Reading a nanobody's interface with LpqV, one substitution at a time

The binder covers a patch of its target where a loop near the start of the chain, the exposed faces of helices and the last few residues of the chain come together. The patch is mixed: oily side chains lie close to acidic and basic ones, and some of its loop backbone is open to hydrogen bonding. The target is LpqV protein from Mycobacteriaceae, and the sequence shown may be one domain of it. The binder is a nanobody, a single antibody domain that reaches its target mainly through three loops, CDR1, CDR2 and CDR3.

Every structure and every binding outcome here is computed by a model, not measured, and whether any of these designs really binds is unknown.

Target sequence: MTTAVGAPAESTEDDYFQACMAARTWMEQRGDDLRVQIEPYLAMVQSTQSAGPATFGAPWSELSAGQQSAVIVAVEAAADRMCG
Starting nanobody: QVQLVESGGGLVQAGGTLKLSCAASGSISTFVAMAWYRQAPGKQRELVASIASNGEIYYADSVKGRFTISKDNAENTLYLRMNSLKPEDTAVYYCKAIVFSGRRVNLYWGQGTQVTVSS

A model of the two together, with the target as the first chain:
Amino acid sequence: MTTAVGAPAESTEDDYFQACMAARTWMEQRGDDLRVQIEPYLAMVQSTQSAGPATFGAPWSELSAGQQSAVIVAVEAAADRMCG
Amino acid sequence: QVQLVESGGGLVQAGGTLKLSCAASGSISTFVAMAWYRQAPGKQRELVASIASNGEIYYADSVKGRFTISKDNAENTLYLRMNSLKPEDTAVYYCKAIVFSGRRVNLYWGQGTQVTVSS
């Protein structure tokens, strides 16, 4: 499931901000309706396993459940421009 | 835990003004951002406006120039001043916040306040 993890979301404020801005930047390149880009973006970051700011500097599969939840919160917030 | 309570909704004639408030309370380390959403009957909930802690503000095209979002940090209260109201602004308006409490990042919704604009 690309948008649901069962753990409480945990991150630093900086990690949250970096993940949120990475998502927002990606979404903005594809149009003004950012909410339609949440599922494609999450599928991409979960499958590519890159170790960039989108996933706290580590591949998705290496994140704890709480970190995975925080990435999902950050990506949903990015669609609303609520990164901070 | 954080609680968001909206107020200020009501019935108003087209062309009128309302000011919505959303008071936040609870264990808050940092507000990241807050927003107003609305949901009209039979429609999907839509973003109206957002304000981030860095001061960045966004408005949906349908409300630009008519609505103003602001936040009083001393009172932890989000506002939406709605001018030149139209019947199509009729909806339940919801407050949303993203908040750090320690190492936890959480998203909270208020229960909503009804705004009805008559023609």

Residue numbers simply count along each chain, so they differ from standard antibody numbering. In the starting design, CDR1 places V32, A33 and A35 against the target's Y16, M82 and C83. In CDR2, the side chain of S50 hydrogen-bonds to the backbone of the target's D80, N54 holds G84, and E56 forms a salt bridge with R24. In CDR3, I98 and F100 meet an oily area around Y16, R104 pairs with E10, and V105 shares a backbone-to-backbone hydrogen bond with A9.

Each variant below is compared with the baseline, the highest-ranked design up to that point. A variant that ranks higher becomes the new baseline; otherwise the baseline stays as it is.

1. What happens when a small CDR1 residue grows, as in A33L? The variant is much less likely to bind, by the model. In the baseline, A33 touches the target's M82; L33 turns up against Y16 instead. Nearby, V32 loses its own contact with Y16, and N54 loses its backbone pairing with G84. A plausible reading is that the larger side chain displaces its neighbours.

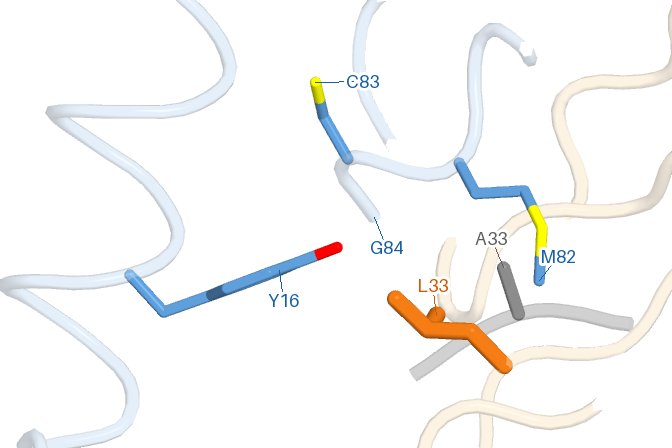
Close-up of A33L with the target's Y16, M82, C83 and G84; the old side chain is gray, the new one orange and the target's residues blue. Throughout, dashed lines are the polar contacts of just the one model drawn; the text goes by what most predictions agree on, which may be fewer bonds.

2. Can two aromatic residues serve in CDR3, with R104Y + N106F? This variant is predicted to strengthen binding and becomes the baseline. R104 has a salt bridge with the target's E10, which Y104 gives up while still resting against P8 and E10. F106, like N106, makes no steady contact with the target. An aromatic ring may suit the surface beside P8, but the pair was tested together, so neither substitution can claim the gain.

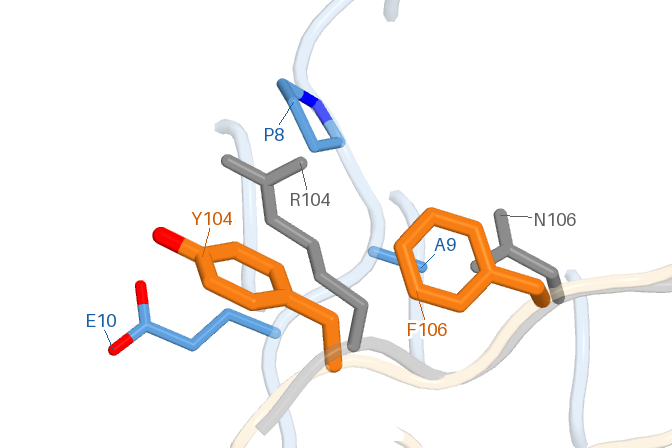
Close-up of R104Y + N106F with the target's P8, A9 and E10.

3. How does the CDR3 backbone take to a proline, in V105P? The prediction puts this variant far behind the baseline. V105 pairs backbone to backbone with the target's A9 and lies against A9, Y16 and V73. P105 still touches A9 and V73 but loses both Y16 and the hydrogen bond. Proline has no backbone N-H to offer, so the lost pairing is a likely part of the cost.

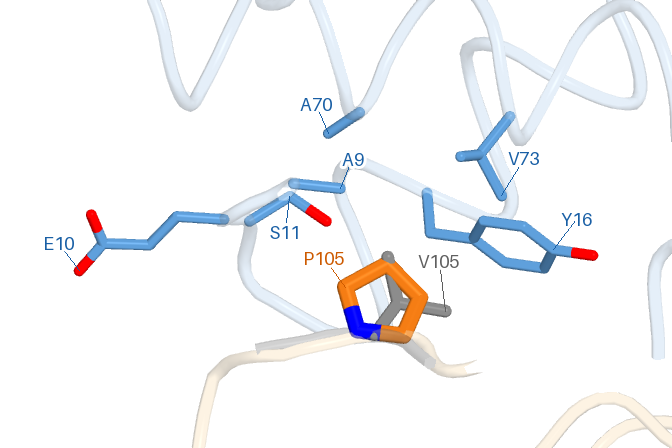
Close-up of V105P with the target's A9, E10, S11, Y16, A70 and V73.

4. What if CDR2 changes its charges, with S50R + N54D? Binding is predicted to weaken greatly. The side chain of S50 bonds to the backbone of the target's D80; R50 reaches the backbone of R81 instead and sits near R24, another positive charge. D54 has only a faint contact with G84, where N54 had a hydrogen bond. The salt bridge from E56 to R24 also disappears. Repulsion between R50 and R24 may contribute, though the two substitutions are not separated.

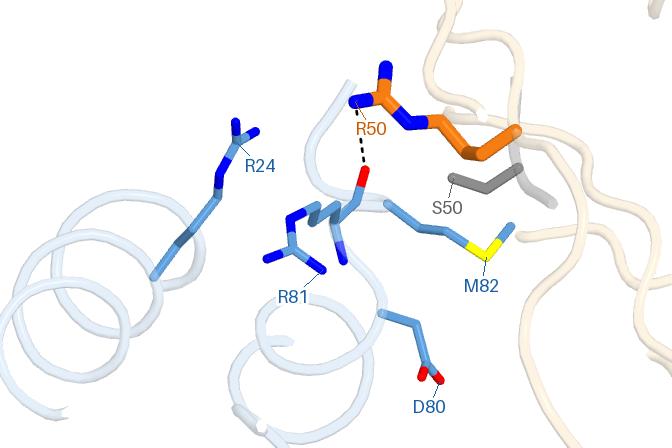
Close-up of S50R with the target's R24, D80, R81 and M82.

5. Does CDR2 tolerate a reversed charge next to a larger ring, in E56R + Y58W? The variant ranks lower than the baseline, plainly though not drastically. E56 forms a salt bridge with the target's R24, while R56 brings a second positive charge close to it. W58 keeps the contact with R81 that Y58 had. The reversed charge is the likelier burden, but the pair leaves that unproven.

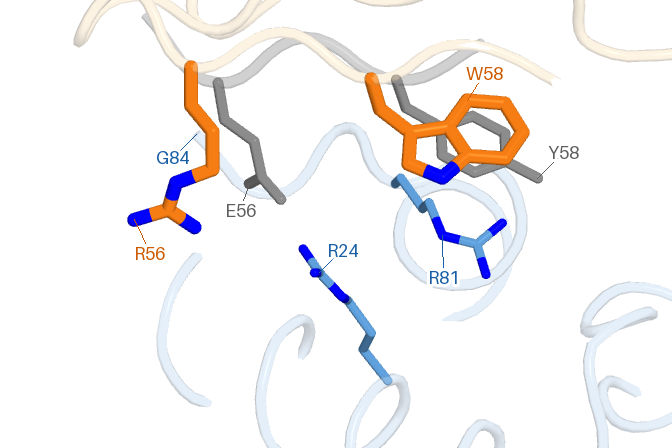
Close-up of E56R + Y58W with the target's R24, R81 and G84.

6. Would a polar side chain of similar size do at the same CDR3 position, in V105T? It comes out behind in the prediction, by a clear margin. T105 keeps the backbone pairing with the target's A9 and adds a hydrogen bond to S11. It still meets Y16, but the side-chain contacts with A9 and V73 are gone. The model seems to value V105's oily contact more than the extra polar bond.

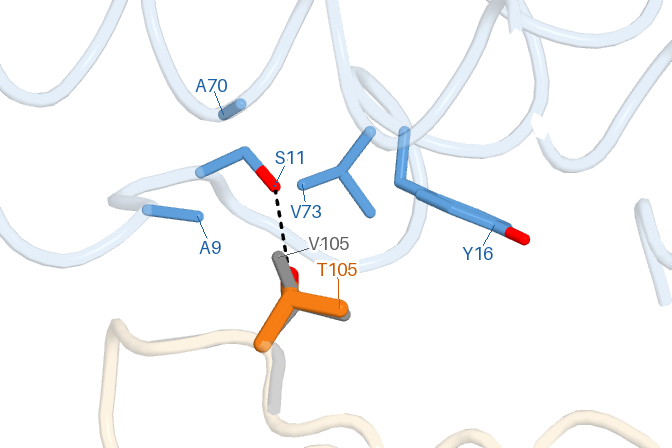
Close-up of V105T with the target's A9, S11, Y16, A70 and V73.

7. What do N54T in CDR2 and V105R in CDR3 do together? The variant falls far below the baseline in the ranking. N54 bonds to the backbone of the target's G84, and V105 lies among A9, Y16 and V73. For the variant, the model cannot settle either new side chain reliably, so new contacts cannot be read. A charged arginine is a poor match for an oily spot, which may matter here, but the shares of the two substitutions remain unknown.

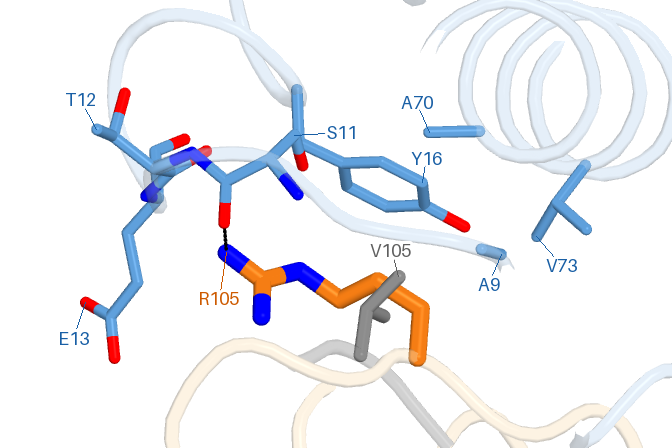
Close-up of V105R with the target's A9, S11, T12, E13, Y16, A70 and V73.

8. How does the interface respond to A35L in CDR1 joined with F100N in CDR3? This variant is much less likely to bind, by the model. A35 touches the target's M82, and F100 spreads across S11, T12, E13 and Y16. No dependable placement emerges for L35 or N100. Losing a large aromatic side chain at position 100 is a plausible cost, but added bulk at 35 could equally be to blame.

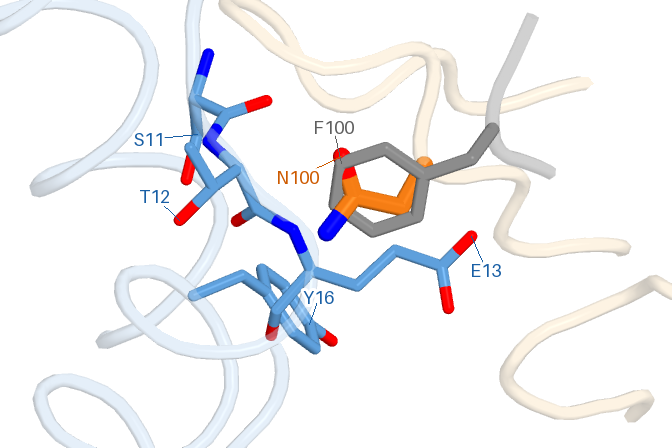
Close-up of F100N with the target's S11, T12, E13 and Y16, the variant being laid onto the earlier design's pose.

9. Is there room in CDR2 for a larger oily side chain, as in A52I? A52I is predicted to weaken binding severely. A52 rests against the target's G84. I52 keeps that contact and adds M82, yet N54 no longer lies against G84. More contact from one residue does not help here, perhaps because its size disturbs the neighbouring fit.

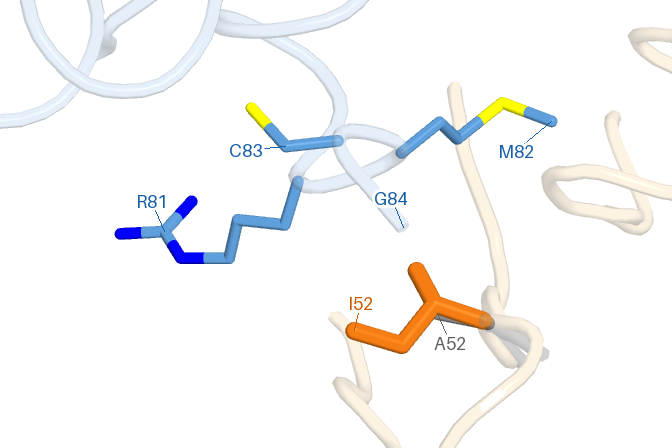
Close-up of A52I with the target's R81, M82, C83 and G84.

10. What does a full aromatic ring do at the end of CDR1, in A35F? In the prediction it lands far behind the baseline. F35 holds the contact with the target's M82 and adds one with D80, while S50 and E56 also gain contact with M82. In exchange, V32 loses Y16, and both A33 and K96 lose M82. The ring is probably too large to fit without shifting the residues around it.

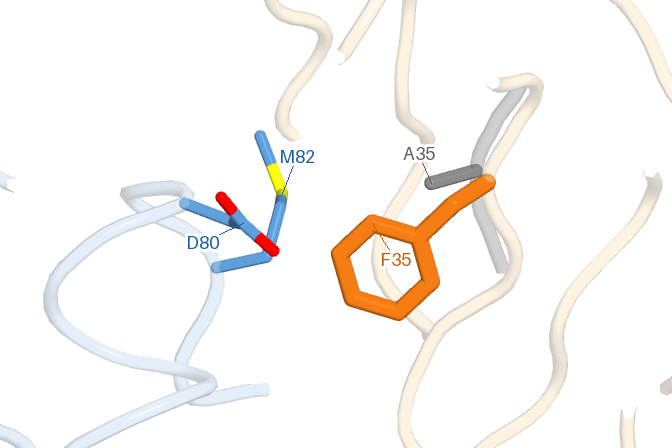
Close-up of A35F with the target's D80 and M82.

11. Does a gentler change in CDR1 fare differently beside a new charge in CDR2, with A35T + N54K? The variant ranks below the baseline, by a plain step. T35 still touches the target's M82. K54 stays against G84 but lacks the hydrogen bond that N54 makes to its backbone. That missing bond may explain part of the drop, although A35T could contribute too.

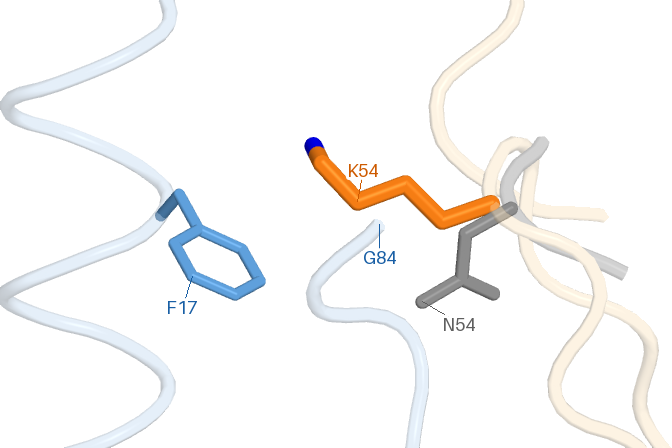
Close-up of N54K with the target's F17 and G84.

12. And if position 54 can still hydrogen-bond, as in A35V + N54H? Binding is again predicted to weaken, clearly but not hugely. V35 keeps the contact with the target's M82, and H54 keeps both its contact with G84 and the bond to G84's backbone. Elsewhere, I98 gains Y16 and V105 gains A70, while L107 loses V73. These contacts do not account for the lower rank, and the pair hides which substitution matters.

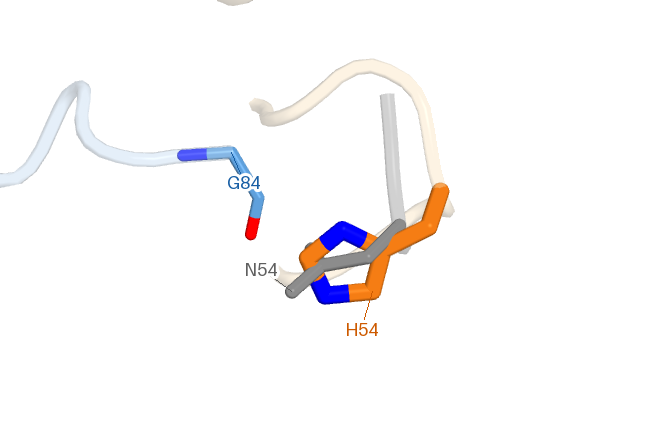
Close-up of N54H with the target's G84.

13. What becomes of CDR2 when a large aromatic takes the place of its alanine, in A52Y? The variant is far less likely to bind, according to the model. A52 sits against the target's G84, whereas Y52 has no position the model can place with confidence. Tyrosine is much larger than alanine, so crowding is a reasonable inference, in keeping with A52I.

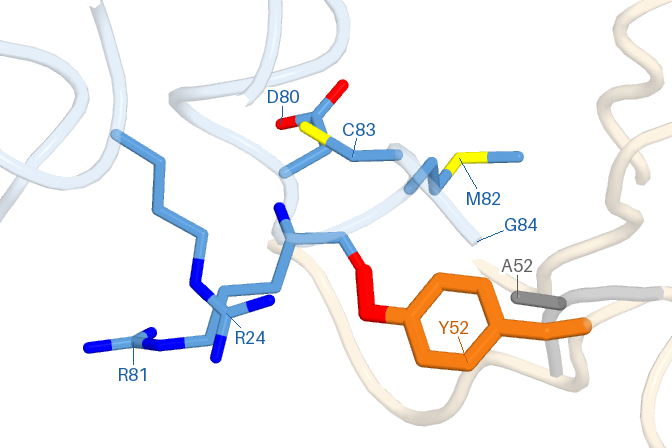
Close-up of A52Y with the target's R24, D80, R81, M82, C83 and G84.

14. What if the oily CDR3 residue gains a single carbon, in V105I? This variant comes out ahead in the prediction and becomes the new baseline. I105 keeps the backbone pairing with the target's A9 and its contacts with A9 and Y16, and it meets A70 in place of V73. K96 loses its contact with M82. Slightly more oily surface, with the pairing intact, is the likely benefit.

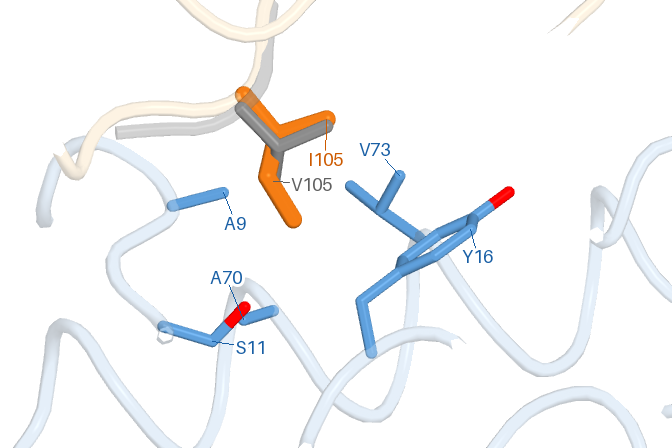
Close-up of V105I with the target's A9, S11, Y16, A70 and V73.

15. Can one oily residue stand in for another of equal size, in CDR3's I98L? It ranks lower than the baseline, by a plain margin. I98 rests against the target's M82; L98 meets Y16 instead, and K96 gains a salt bridge with D80. The two side chains are equally oily but differently shaped, so shape may be what counts. The new salt bridge does not make up the difference.

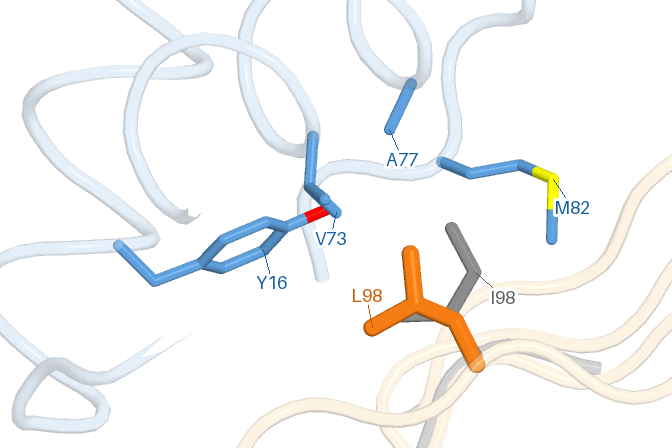
Close-up of I98L with the target's Y16, V73, A77 and M82.

16. Does a still larger aromatic change anything in CDR3, with Y104W? The model sees practically no difference, so the baseline keeps Y104. Y104 lies against the target's P8 and E10, and W104 covers both and reaches A9 as well. Both are large aromatics, which probably explains why they are interchangeable here.

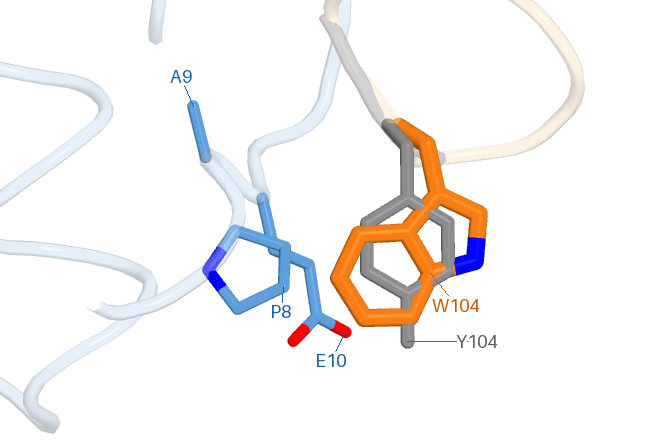
Close-up of Y104W with the target's P8, A9 and E10.

17. What does a long, positively charged side chain do in CDR2, in S53R? The variant is predicted to strengthen binding, and its arginine is carried forward in the baseline. The side chain of S53 bonds to the backbone of the target's G84. R53 drops that bond and forms a salt bridge with E13. The attraction of opposite charges is the likely source of the gain.

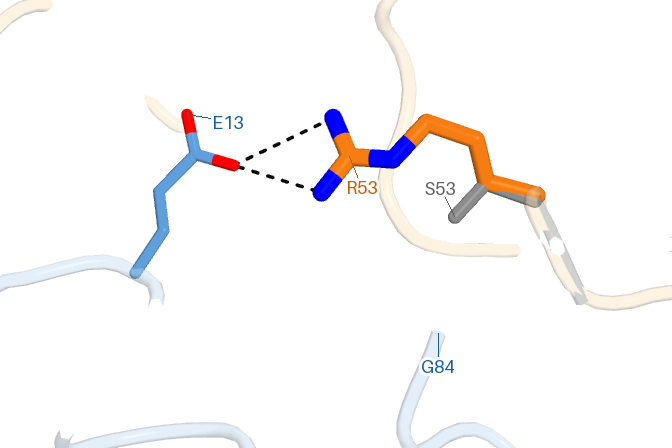
Close-up of S53R with the target's E13 and G84.

18. Can charge replace two aromatics, with Y58D in CDR2 + F100R in CDR3? Predicted binding drops steeply. D58 stays near the target's R81 and adds a salt bridge. R100 forms hydrogen bonds with S11 and T12 but gives up F100's contacts with T12 and Y16 side chains, and I105 loses A9 and A70. New polar bonds evidently do not compensate in the model; the lost aromatic at 100 is a likely cause, though not an isolated one.

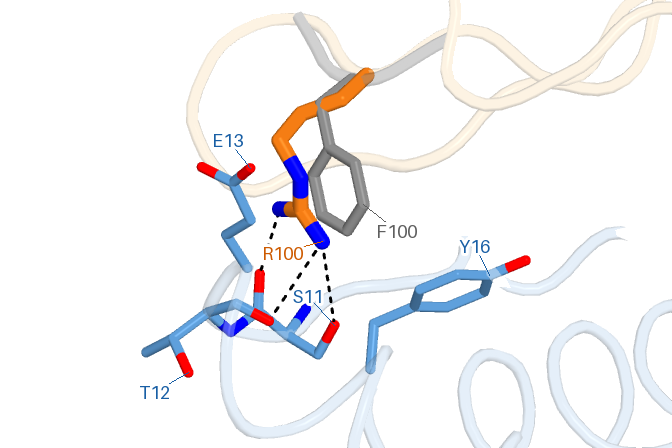
Close-up of F100R with the target's S11, T12, E13 and Y16.

19. What follows from trimming two CDR3 side chains, with I98V + Y104N? This variant falls plainly behind the baseline. V98 has only a slight hold on the target's Y16 and M82, and N104 a similarly slight one on P8, A9 and E10. I105 and L107 both gain V73. Smaller side chains leaving less contact would fit the result, but the two losses cannot be told apart.

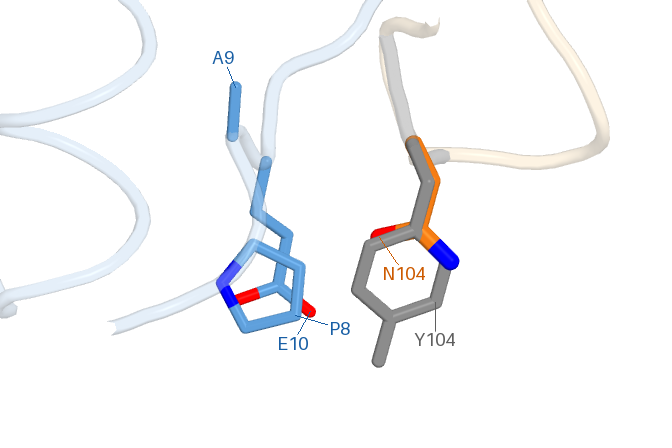
Close-up of Y104N with the target's P8, A9 and E10.

The highest-ranked design is therefore the baseline that emerged from S53R. It carries R104Y, N106F, V105I and S53R, and is predicted to bind far better than the starting nanobody.

Final nanobody: QVQLVESGGGLVQAGGTLKLSCAASGSISTFVAMAWYRQAPGKQRELVASIARNGEIYYADSVKGRFTISKDNAENTLYLRMNSLKPEDTAVYYCKAIVFSGRYIFLYWGQGTQVTVSS

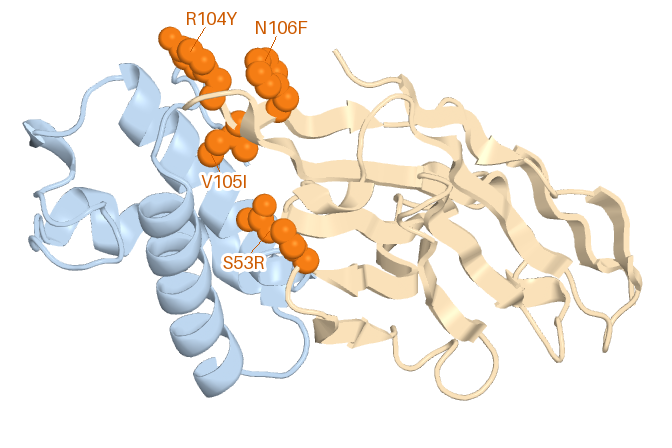
The whole final complex, with the target in pale blue, the binder in pale orange and the side chains that differ from the start as orange spheres.

What does this target want from a binder? The predictions favor an oily, branched side chain at binder position 105, ideally isoleucine, with its backbone free to pair with the target's A9. Proline and threonine there both rank lower. Position 104 favors a large aromatic beside P8 and E10, with tyrosine and tryptophan about equal, though tyrosine's advantage over arginine was seen only together with N106F. Position 98 favors isoleucine over leucine. Phenylalanine at 100 looks valuable near T12 and Y16, but both of its replacements were tested in pairs.

Charge should answer charge. Arginine at 53 suits the target's E13, and glutamate at 56 suits R24, while added positive charge near R24 is best avoided; that last point rests on paired substitutions. S50 and N54, which hydrogen-bond to the target's backbone at D80 and G84, are also safest kept, with the same reservation.

Finally, the alanines at 33, 35 and 52 should stay small. A33L, A35F, A52I and A52Y, each tested alone, are all predicted to cost a great deal, even where the larger side chain gains contacts of its own.